User: The target is an S1 motif domain-containing protein from Chloroflexota, and the binder is a nanobody.

Target: MSFLTLTTDFGTKDGFVGTMKGVIWKICPQVQIADISHEISPQNVTEGAIALWRAYPFFPDGTVHVFVVDPGVGTQRRVFAAKLGTQYYVGPDNGLLTPIIEDAEAKGQAVEFVHMTNPKYWLPDVSHTFHGRDIFSPAGAWLANGVDLHELGPVITDPMRRPLPKPQKTDTGWLAQIMVVDAFGNCTTNLPAAEVAGITDIHFKAGGQVVDGLVTSYGHCNPGDLVALVDSESFVEIAEVNGSAARRLGLRVGDPVEVICSK

Starting nanobody: EVQLVESGGGLVQPGGSLTLSCAASGFTEIIDSMAWYRQAPGKKRELVAGIDSDGWKSYMDSVKGRFTISRDNAKNSVYLQMNSLRAEDTAVYYCAAYKISRYGVDRYWGQGTLVTVSS

Computed backbone of the complex, before any changes:
């Protein structure tokens, strides 16, 4: 059973995603395709990186992630494939994979890259479309079908690095920042829940307000309360019960969140 | 105007050798990859060998050890040294050039050169 995911910035309206899936199934008819997002802001590598980084841990070993968020189209940036840990990645060499590369390096897992230069694994019959259909989709499908990574091209060791902002440890806790504001106005920070695991006396300063403690459920919260909780992808999140924390606090991506850990 | 011109085909006996050449003209940027394909009568065109701009090479299984692809970036030329030729190598050989563009992959073909391996 093979799995492949898609992360793009060009939406679903124009049929480009459907065309990518068609190419993938022609090569690997049994692969199950999951859409991580097609609503990445156009050419926003950082947003694409966050979306894929937060999602990849939930996929099986051997999953192939195809990403097409590509401000470097028409420049000299490479097209590449990677094995990071037990999963594979195909897309432009533009730094999008950096947080996933860092995860694999920190765990001592496989970190392998190839420059995709072998036309055997490109779509041979079409010259006018886009790299998503002609390069990334066929390469991803061949990997999902069991082709060895090293058949796609020569090994490279110098992928572009574009680290995401990280929480900074301080004398009293952490200095984090808002990473994502979702459609409901919930504000996910860049602070992994593991960094504050087991700390019971914890406070969050955001948007001029203080939020005390981490809740485990909404069962003890009243409508209108500002709360901090662990989101479904194991990050600290600031939310308003039945409301929008982003609107209430004026929070945007990049805004600071000071985390104070007593004792 | 982009052009690919193959040369070096001909009649050769089994066990013999030929060198195919392809000159590409009309490109303003480095060609990302070049390749040789072949097509025997009644068969699909198949990729024989490929080479990227840095000299990384790939071959179909049946020609490994017998054929060598090479490339001269200054001349925009690609070569195929064919040794230990066999009857099944008889085909029209086509040069291909690949350019990765803003909108996808552009592939350019030559007109082909015939290789006949026969006693």
């Amino acid at each position: 059973m093979s799995f492949l995911t898609l992360t793009t910035d060009f939406g679903t309206k124009d049929g480009f995603v459907g065309t990518m899936k068609g190419v993938i199934w022609k090569i690997c008819p049994q692969v199950q395709i999951a859409d991580i997002s097609h609503e990445i802001s156009p050419q926003n590598v950082t947003e694409g990186a966050i979306a894929l980084w937060r999602a990849y841990p939930f996929f099986p070993d051997g999953t192939v992630h195809v990403f097409v968020v590509d401000p470097g189209v028409g420049t000299q940036r490479r097209v590449f494939a990677a094995k990071l840990g037990t999963q594979y990645y195909v897309g432009p060499d533009n730094g999008l994979l950096t947080p996933i590369i860092e995860d694999a390096e920190a765990k001592g897992q496989a970190v392998e890259f190839v420059h995709m230069t072998n036309p055997k694994y490109w779509l041979p019959d079409v010259s006018h479309t886009f790299h998503g259909r002609d390069i990334f989709s066929p390469a991803g499908a061949w990997l999902a079908n069991g082709v060895d990574l090293h058949e796609l091209g020569p090994v490279i060791t110098d992928p572009m690095r574009r680290p995401l902002p990280k929480p900074q440890k301080t004398d009293t806790g952490w200095l984090a920042q808002i990473m994502v504001v979702d459609a409901f106005g919930n504000c996910t920070t860049n602070l992994p829940a593991a960094e504050v695991a087991g700390i019971t006396d914890i406070h969050f300063k955001a948007g001029g307000q203080v939020v005390d403690g981490l809740v485990t459920s909404y069962g003890h919260c009243n409508p209108g309360d500002l709360v901090a909780l662990v989101d479904s992808e194991s990050f600290v999140e600031i939310a308003e019960v039945n409301g929008s924390a982003a609107r209430r606090l004026g929070l945007r991506v990049g805004d600071p969140v000071e985390v104070i850990c007593s004792k | 105007e982009v052009q690919l011109v193959e040369s070096g085909g001909g009649l050769v006996q089994p066990g013999g050798s030929l060198t195919l050449s392809c000159a590409a003209s009309g490109f303003t940027e480095i060609i990302d990859s070049m390749a040789w394909y072949r097509q025997a009568p009644g068969k699909k065109r198949e990729l024989v060998a490929g080479i990227d701009s840095d000299g990384w090479k790939s071959y179909m299984d049946s020609v490994k050890g017998r054929f060598t692809i090479s490339r001269d970036n200054a001349k925009n030329s690609v070569y195929l040294q064919m040794n230990s030729l066999r009857a099944e190598d008889t085909a029209v050989y086509y040069c291909a050039a690949y350019k990765i563009s803003r909108y996808g992959v552009d592939r350019y073909w030559g007109q082909g050169t015939l290789v006949t391996v026969s006693s």

Where is the site?

Advisor: It lies mostly on target loops, from Thr117 through Trp122 to Phe130, with helical His131 and Ile135 alongside. Numbering is sequential along each chain, with no antibody scheme. All structures and binding effects here are computed, not measured.

User: Start with nanobody replacements Ser33→Asn/Asp52→Leu/Tyr98→Phe/Arg107→Glu. Good idea or bad idea for binding?

Advisor: Ser33 and Asp52 hydrogen-bond to target Thr117, Tyr98 rests on target Pro119 and Trp122, and Arg107 bonds to target Pro124's backbone. Bad idea; predicted binding drops. No reliable pose emerges, though leucine could not keep the aspartate's hydrogen bond. The starting design remains the current lead.

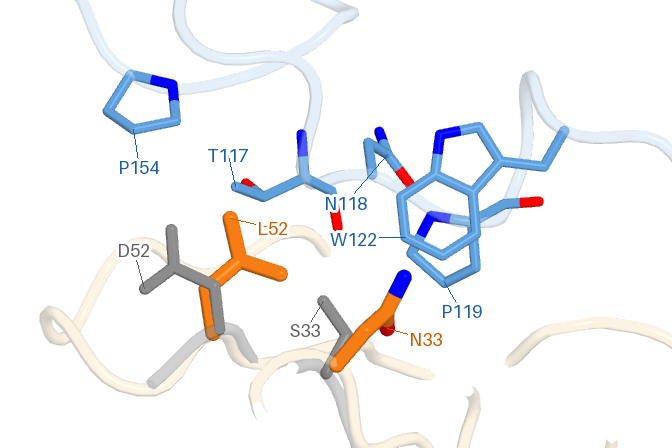
Ser33→Asn/Asp52→Leu overlaid on the starting pose near target Thr117 and Pro119, with old side chains gray, new ones orange and target residues blue. Only one of the repeated predictions is pictured each time, with dashes for its possible hydrogen bonds; the discussion ignores those that don't recur across predictions.

User: Classify Asp52→Ser/Arg102→Leu/Val105→Asp/Asp106→Arg as affinity-enhancing, affinity-reducing or neutral.

Advisor: Asp52 bonds to target Thr117 and Val105 lies against target Trp122 and Ile135, while Arg102 and Asp106 only graze the surface. Affinity-reducing, by prediction. The pose is uncertain, but a charge on that hydrophobic patch is plausibly costly.

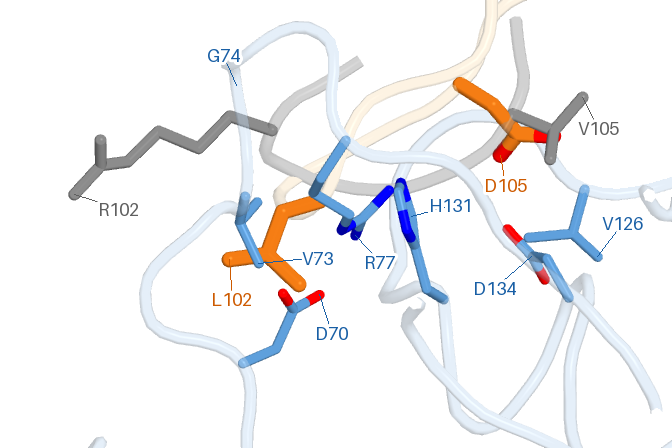
Val105→Asp/Arg102→Leu overlaid on the starting pose, near target Val73, Val126 and His131.

User: What's the binding verdict on Ser33→Thr/Tyr98→Leu/Ile100→Tyr/Arg102→Leu?

Advisor: Tyr98 and Ile100 both meet target Trp122, Ser33 bonds to target Thr117, and Arg102 skims target Val73. Unfavorable: weaker predicted binding. The nanobody cannot be placed with confidence; reshaping two neighbors of that tryptophan may spoil the fit.

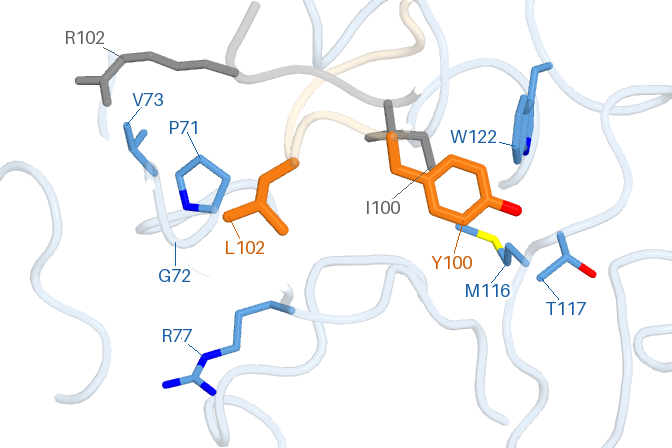
Ile100→Tyr/Arg102→Leu with target Val73, Met116 and Trp122.

User: In the model, does Trp56→Met/Arg102→Leu/Tyr103→Leu/Gly104→Leu tighten or loosen the complex?

Advisor: Trp56 covers target Asn118, Gly153 and Pro154, Arg102 is peripheral, and the backbone of Tyr103 and Gly104 bonds to target Thr129 through His131. It loosens the modelled complex. No clear pose results, but losing the broad tryptophan ring could contribute.

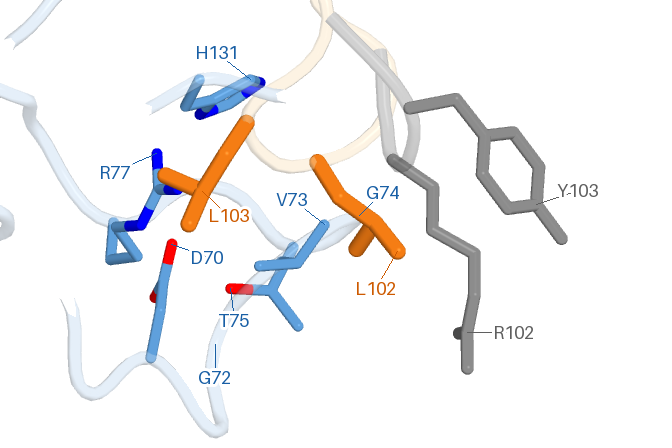
Tyr103→Leu/Arg102→Leu overlaid on the starting pose, near target Asp70, Val73 and His131.

User: Is Ser58→Gln/Tyr103→Ile a good idea or a bad one?

Advisor: Ser58 brushes target Asn118, and Tyr103 pairs backbone to backbone with target Thr129 and Phe130. A bad one; expected affinity falls. Branched isoleucine might strain that pairing, though the geometry is too uncertain to tell.

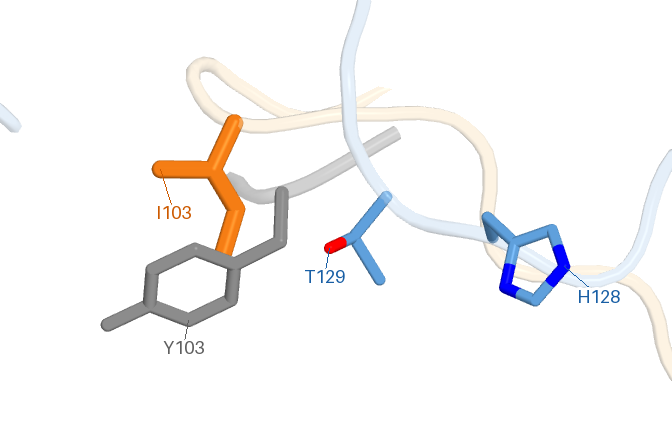
Tyr103→Ile beside target His128 and Thr129.

User: How would you classify Ser101→Gly/Tyr103→Asp?

Advisor: Both use their backbones, Ser101 bonding to target His131 and Tyr103 to target Thr129 and Phe130. Affinity-enhancing in the model, so this variant becomes the current lead. Gly101 keeps its bond, and Asp103 pairs with target Phe130 and His131. Further along CDR3, Val105 gains contacts with target Val126 and Ser127, and Asp106 bonds to target His128. Together, the smaller residues probably let the loop settle closer.

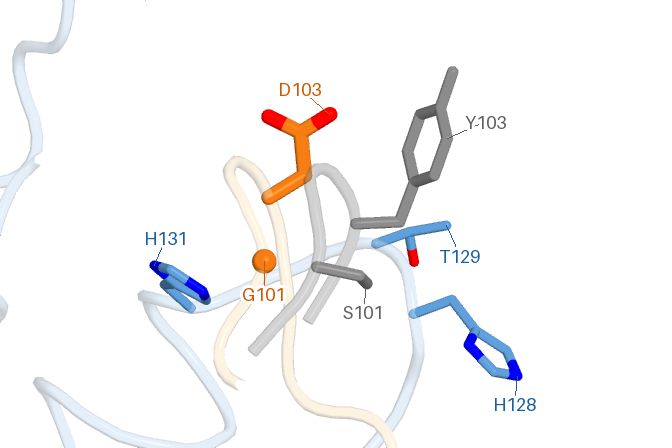
Tyr103→Asp/Ser101→Gly with target His128, Thr129 and His131.

User: What's the verdict on Trp56→Tyr/Ile100→His/Asp103→Thr/Arg107→Tyr?

Advisor: Trp56 covers target Pro154, Ile100 meets target Val79 and Trp122, Asp103 pairs with the target backbone, and Arg107 forms a salt bridge with target Asp125. Unfavorable: much weaker predicted binding, with no dependable pose. Losing the positive charge and putting polar histidine on a greasy patch are both suspects.

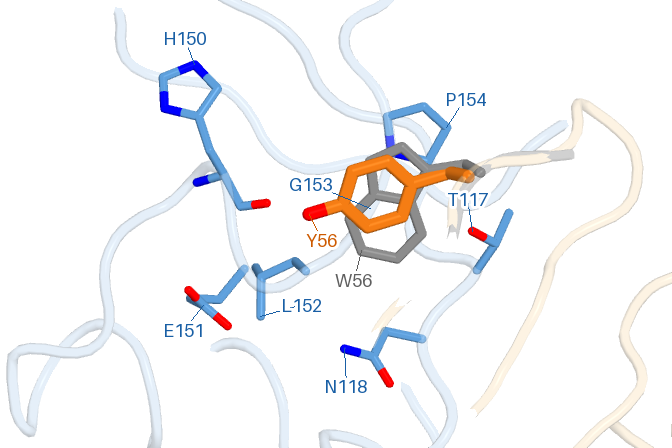
Trp56→Tyr overlaid on the current lead's pose, near target Asn118, Gly153 and Pro154.

User: Does Ser33→Val/Ser58→Phe/Asp106→Thr tighten or loosen the complex?

Advisor: Ser33 bonds to target Thr117, Ser58 hardly reaches target Asn118, and Asp106 bonds to target His128. It tightens the modelled complex greatly and becomes the current lead. Val33 sits against target Thr117 and Pro119, Phe58 covers target Asn118 and Pro119, and Thr106 only grazes target His128. Burying the proline likely outweighs the lost hydrogen bonds, though no single replacement can take the credit.

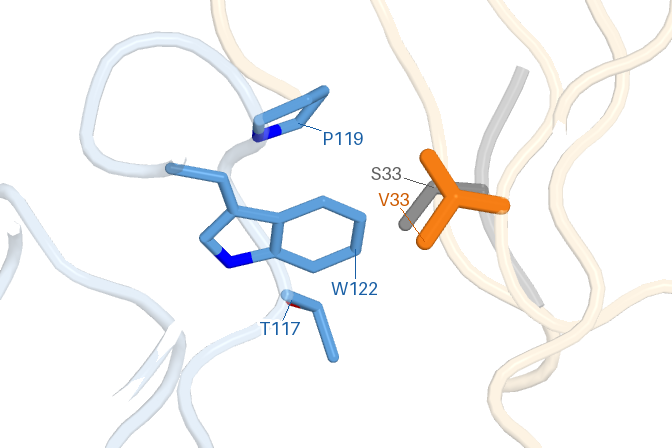
Ser33→Val beside target Thr117, Pro119 and Trp122.

User: Asp52→Gln/Tyr98→Phe/Arg102→Gln/Arg107→Met: good idea or bad?

Advisor: Asp52 bonds to target Thr117, Tyr98 meets target Pro119 and Trp122, Arg102 leans on target Gly72 and Val73, and Arg107 pairs with target Asp125. Bad idea; predicted binding drops sharply. The pose is unresolved, but methionine cannot make the salt bridge, which may matter.

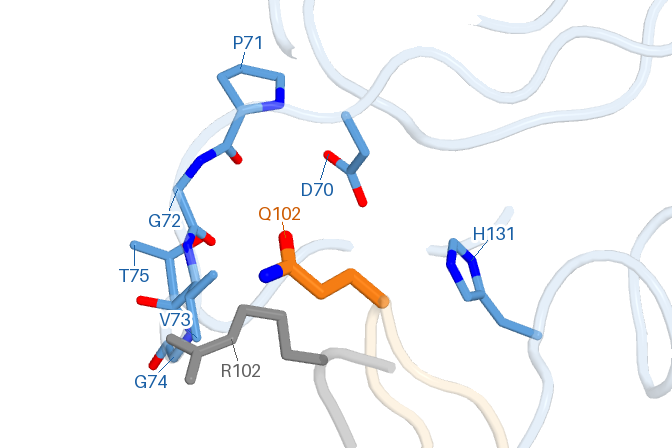
Arg102→Gln near target Asp70, Gly72 and Val73.

User: Classify Asp103→Ser/Gly104→Tyr.

Advisor: Both bond through their backbones to target His131, and Asp103 also to target Phe130. Strongly affinity-reducing, as computed. Ser103 loses the bond to target Phe130, yet Tyr104 adds contact with target His128 and Thr129, and nanobody Arg102 gains a salt bridge to target Asp70. These contacts don't explain so large a loss.

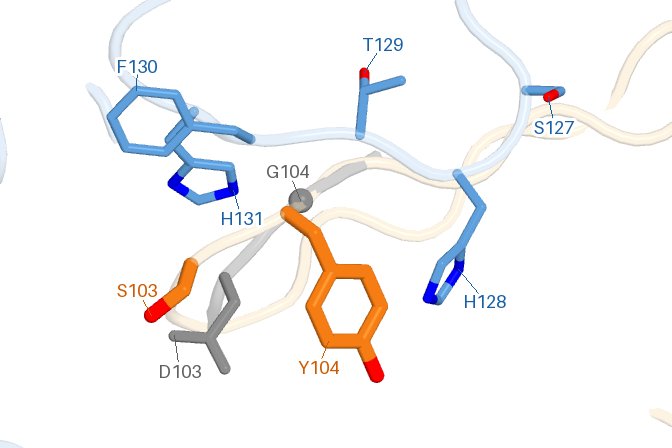
Gly104→Tyr/Asp103→Ser along target Ser127 through His131.

User: What's the binding verdict on Trp56→Pro/Ile100→Leu/Val105→Asp?

Advisor: Trp56 spans target Asn118 and Pro154, while Ile100 and Val105 flank target Trp122. Unfavorable: far weaker expected binding, and no trustworthy pose. Proline removes the aromatic surface, and aspartate again brings charge to a hydrophobic patch; either could be responsible.

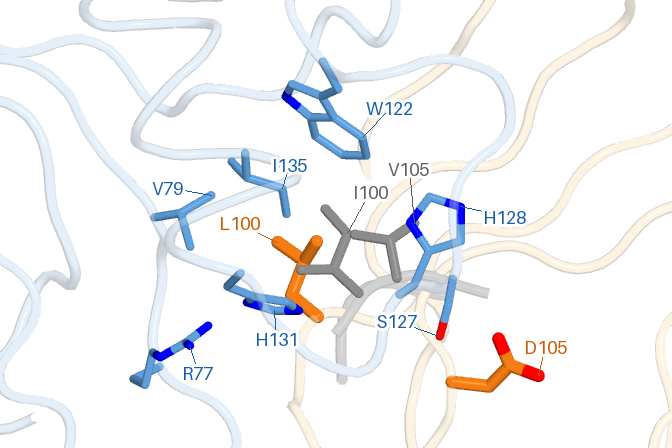
Ile100→Leu/Val105→Asp with target Val79, Trp122 and Ile135.

User: Is the complex tighter or looser with Asp52→Ile/Trp56→Ser/Val105→Ile/Arg107→Ser?

Advisor: Their target partners include Thr117, Pro154, Trp122 and Asp125, respectively. Much looser, in the model. The placement is unclear, but giving up a hydrogen bond, a large ring and a salt bridge together is probably too much.

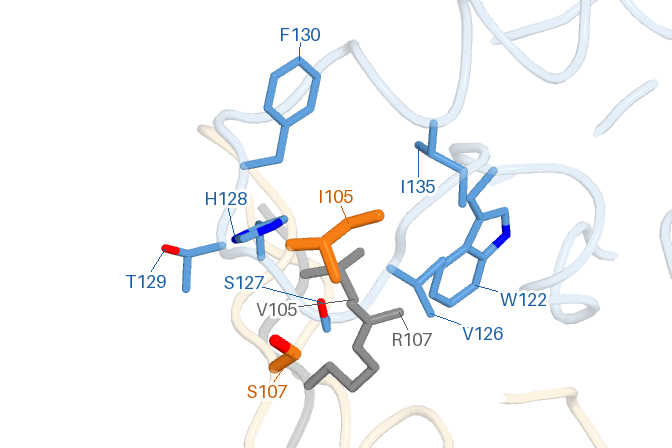
Val105→Ile/Arg107→Ser with target Trp122, Val126 and Ile135.

User: Good idea or bad: Val33→Ile/Asp54→Ser/Phe58→Ser/Ile100→Phe?

Advisor: Val33 and Phe58 share target Pro119, Asp54 has no steady partner, and Ile100 touches target Val79 and Trp122. Good idea; predicted affinity rises, making this the current lead. Ile33 now also reaches target Trp122, and Phe100 adds target Ile135. Ser58 gives up the ring's packing, and nanobody Gly101 loses its bond to target His131. Fuller packing around the tryptophan seems to more than compensate.

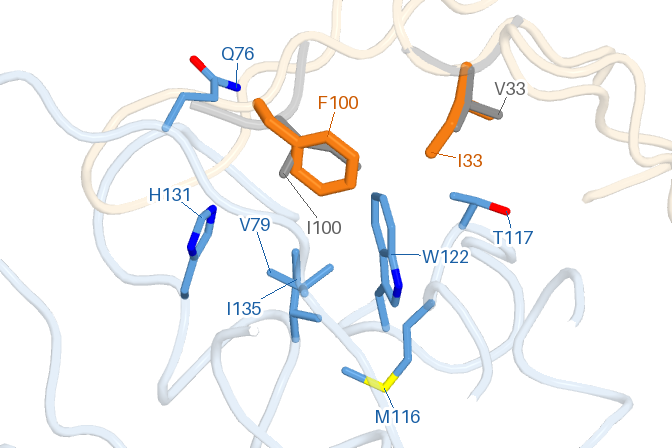
Ile100→Phe/Val33→Ile among target Val79, Thr117, Trp122 and Ile135.

User: Which class does Ile33→Ala/Tyr98→Phe/Arg107→Phe fall into?

Advisor: Ile33 and Tyr98 press on target Pro119 and Trp122, and Arg107 engages target Pro124, Asp125 and Val126. Strongly affinity-reducing, by prediction. Ala33 scarcely reaches the target, and Phe107 trades the polar bonds for contact with target Trp122. Nanobody positions 98, 105 and 107 all lose target Val126. Lost packing and lost charge likely both count.

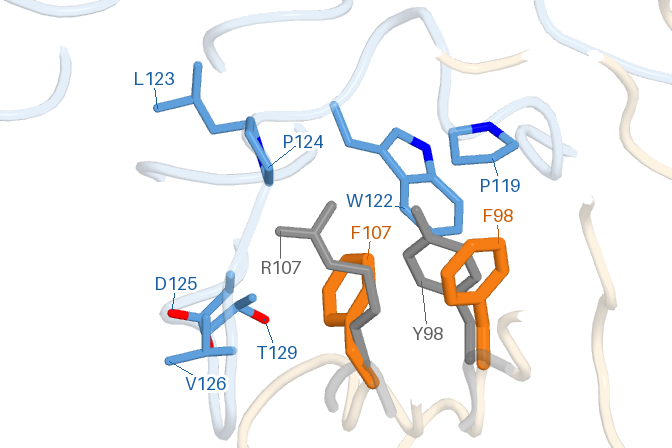
Arg107→Phe/Tyr98→Phe near target Trp122, Asp125 and Val126.

User: And the verdict on Ile33→Leu/Tyr98→Leu/Arg107→Lys?

Advisor: Ile33 spans target Thr117, Pro119 and Trp122, Tyr98 spans target Pro119, Trp122 and Val126, and Arg107 pairs with target Asp125. Unfavorable: much weaker computed binding. Leu33 loses target Thr117, and Leu98 keeps only target Trp122. Lys107 still bonds to target Pro124 but makes no salt bridge. Shape and reach appear to matter, even when hydrophobicity or charge is preserved.

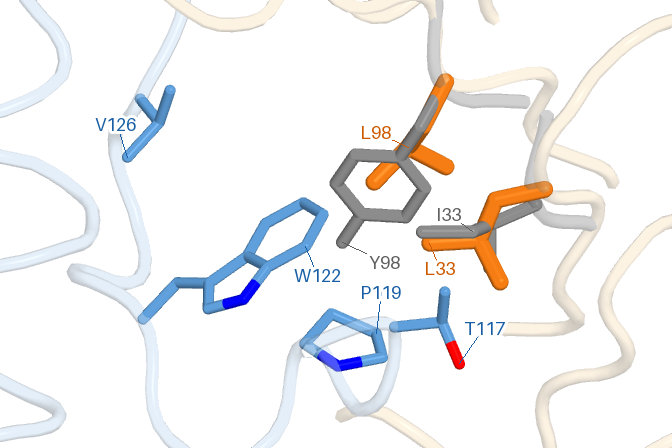
Ile33→Leu/Tyr98→Leu with target Thr117, Pro119, Trp122 and Val126.

User: Does Ser58→Phe/Arg102→Gly/Gly104→Tyr tighten or loosen the complex?

Advisor: Ser58 brushes target Asn118, Arg102 skims the target around Val73, and Gly104 bonds to target His131. Neither; modelled binding is about the same, and the current lead stays. Phe58 covers target Asn118 and Pro119, and Tyr104 meets target His128. However, nanobody Asp103 loses target Phe130 and nears like-charged target Asp70, while nanobody Ile33 and Val105 shed some packing. Gains and losses may cancel.

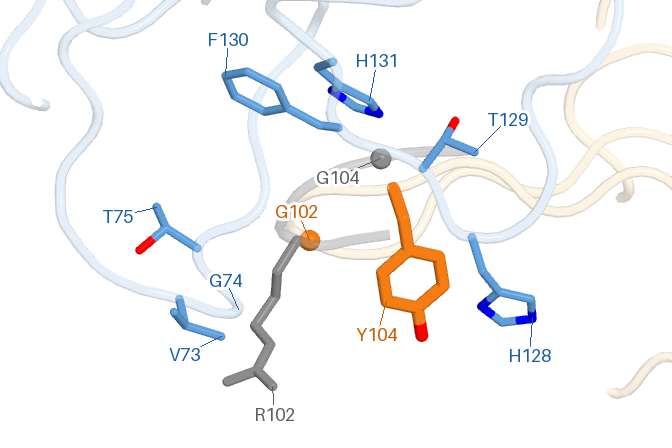
Arg102→Gly/Gly104→Tyr near target Gly74, His128 and His131.

User: Ser54→Thr/Arg102→Ser: good idea or bad?

Advisor: Both touch only lightly, Ser54 at target Pro154 and Arg102 around target Val73. Neither, really; predicted binding holds steady, and the current lead is kept. Thr54 and Ser102 remain at the fringe, which probably explains the tolerance. Nanobody Ser58 gains a bond to target Asn118, while contacts with target Phe130 and Ile135 slip.

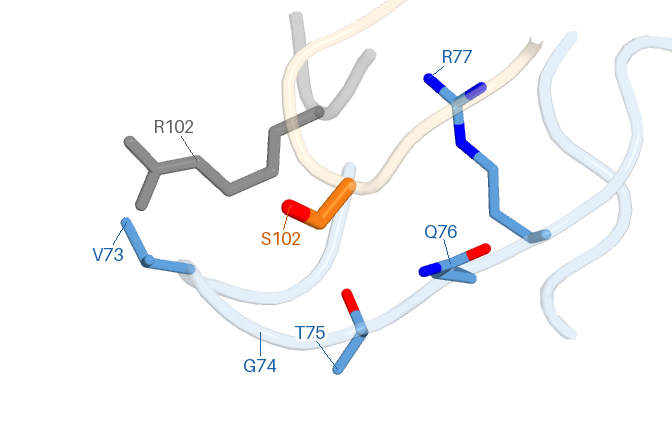
Arg102→Ser beside target Val73 through Arg77.

User: Which design is best overall?

Advisor: The current lead, predicted to bind far better than the start. It carries Ser33→Ile/Asp54→Ser/Ile100→Phe/Ser101→Gly/Tyr103→Asp/Asp106→Thr, and its interface is modelled with confidence.

Final nanobody: EVQLVESGGGLVQPGGSLTLSCAASGFTEIIDIMAWYRQAPGKKRELVAGIDSSGWKSYMDSVKGRFTISRDNAKNSVYLQMNSLRAEDTAVYYCAAYKFGRDGVTRYWGQGTLVTVSS

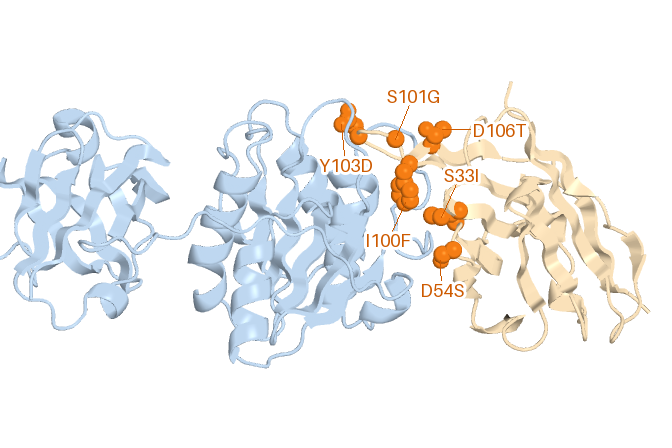
The whole final complex, target pale blue and nanobody pale orange, with side chains that differ from the start as orange spheres.

User: What does this target want from a binder?

Advisor: The predictions favor close hydrophobic packing around target Pro119 and Trp122, supplied by isoleucine at nanobody position 33, tyrosine at 98, phenylalanine at 100 and valine at 105. Around that center, they favor keeping Trp56 over target Pro154, Asp52 bonded to target Thr117, and Arg107 paired with target Asp125. CDR3 also lays its backbone along target His128 through His131, an arrangement that Gly101 and Asp103 together seem to suit. Nanobody positions 54, 58 and 102 look more tolerant.

The models disfavor variants that put a charge at 105, cut Ile33 down to alanine, or replace Asp52, Trp56, Tyr98 or Arg107, even with similar residues. Because every variant combines replacements, each of these single-position preferences is an inference.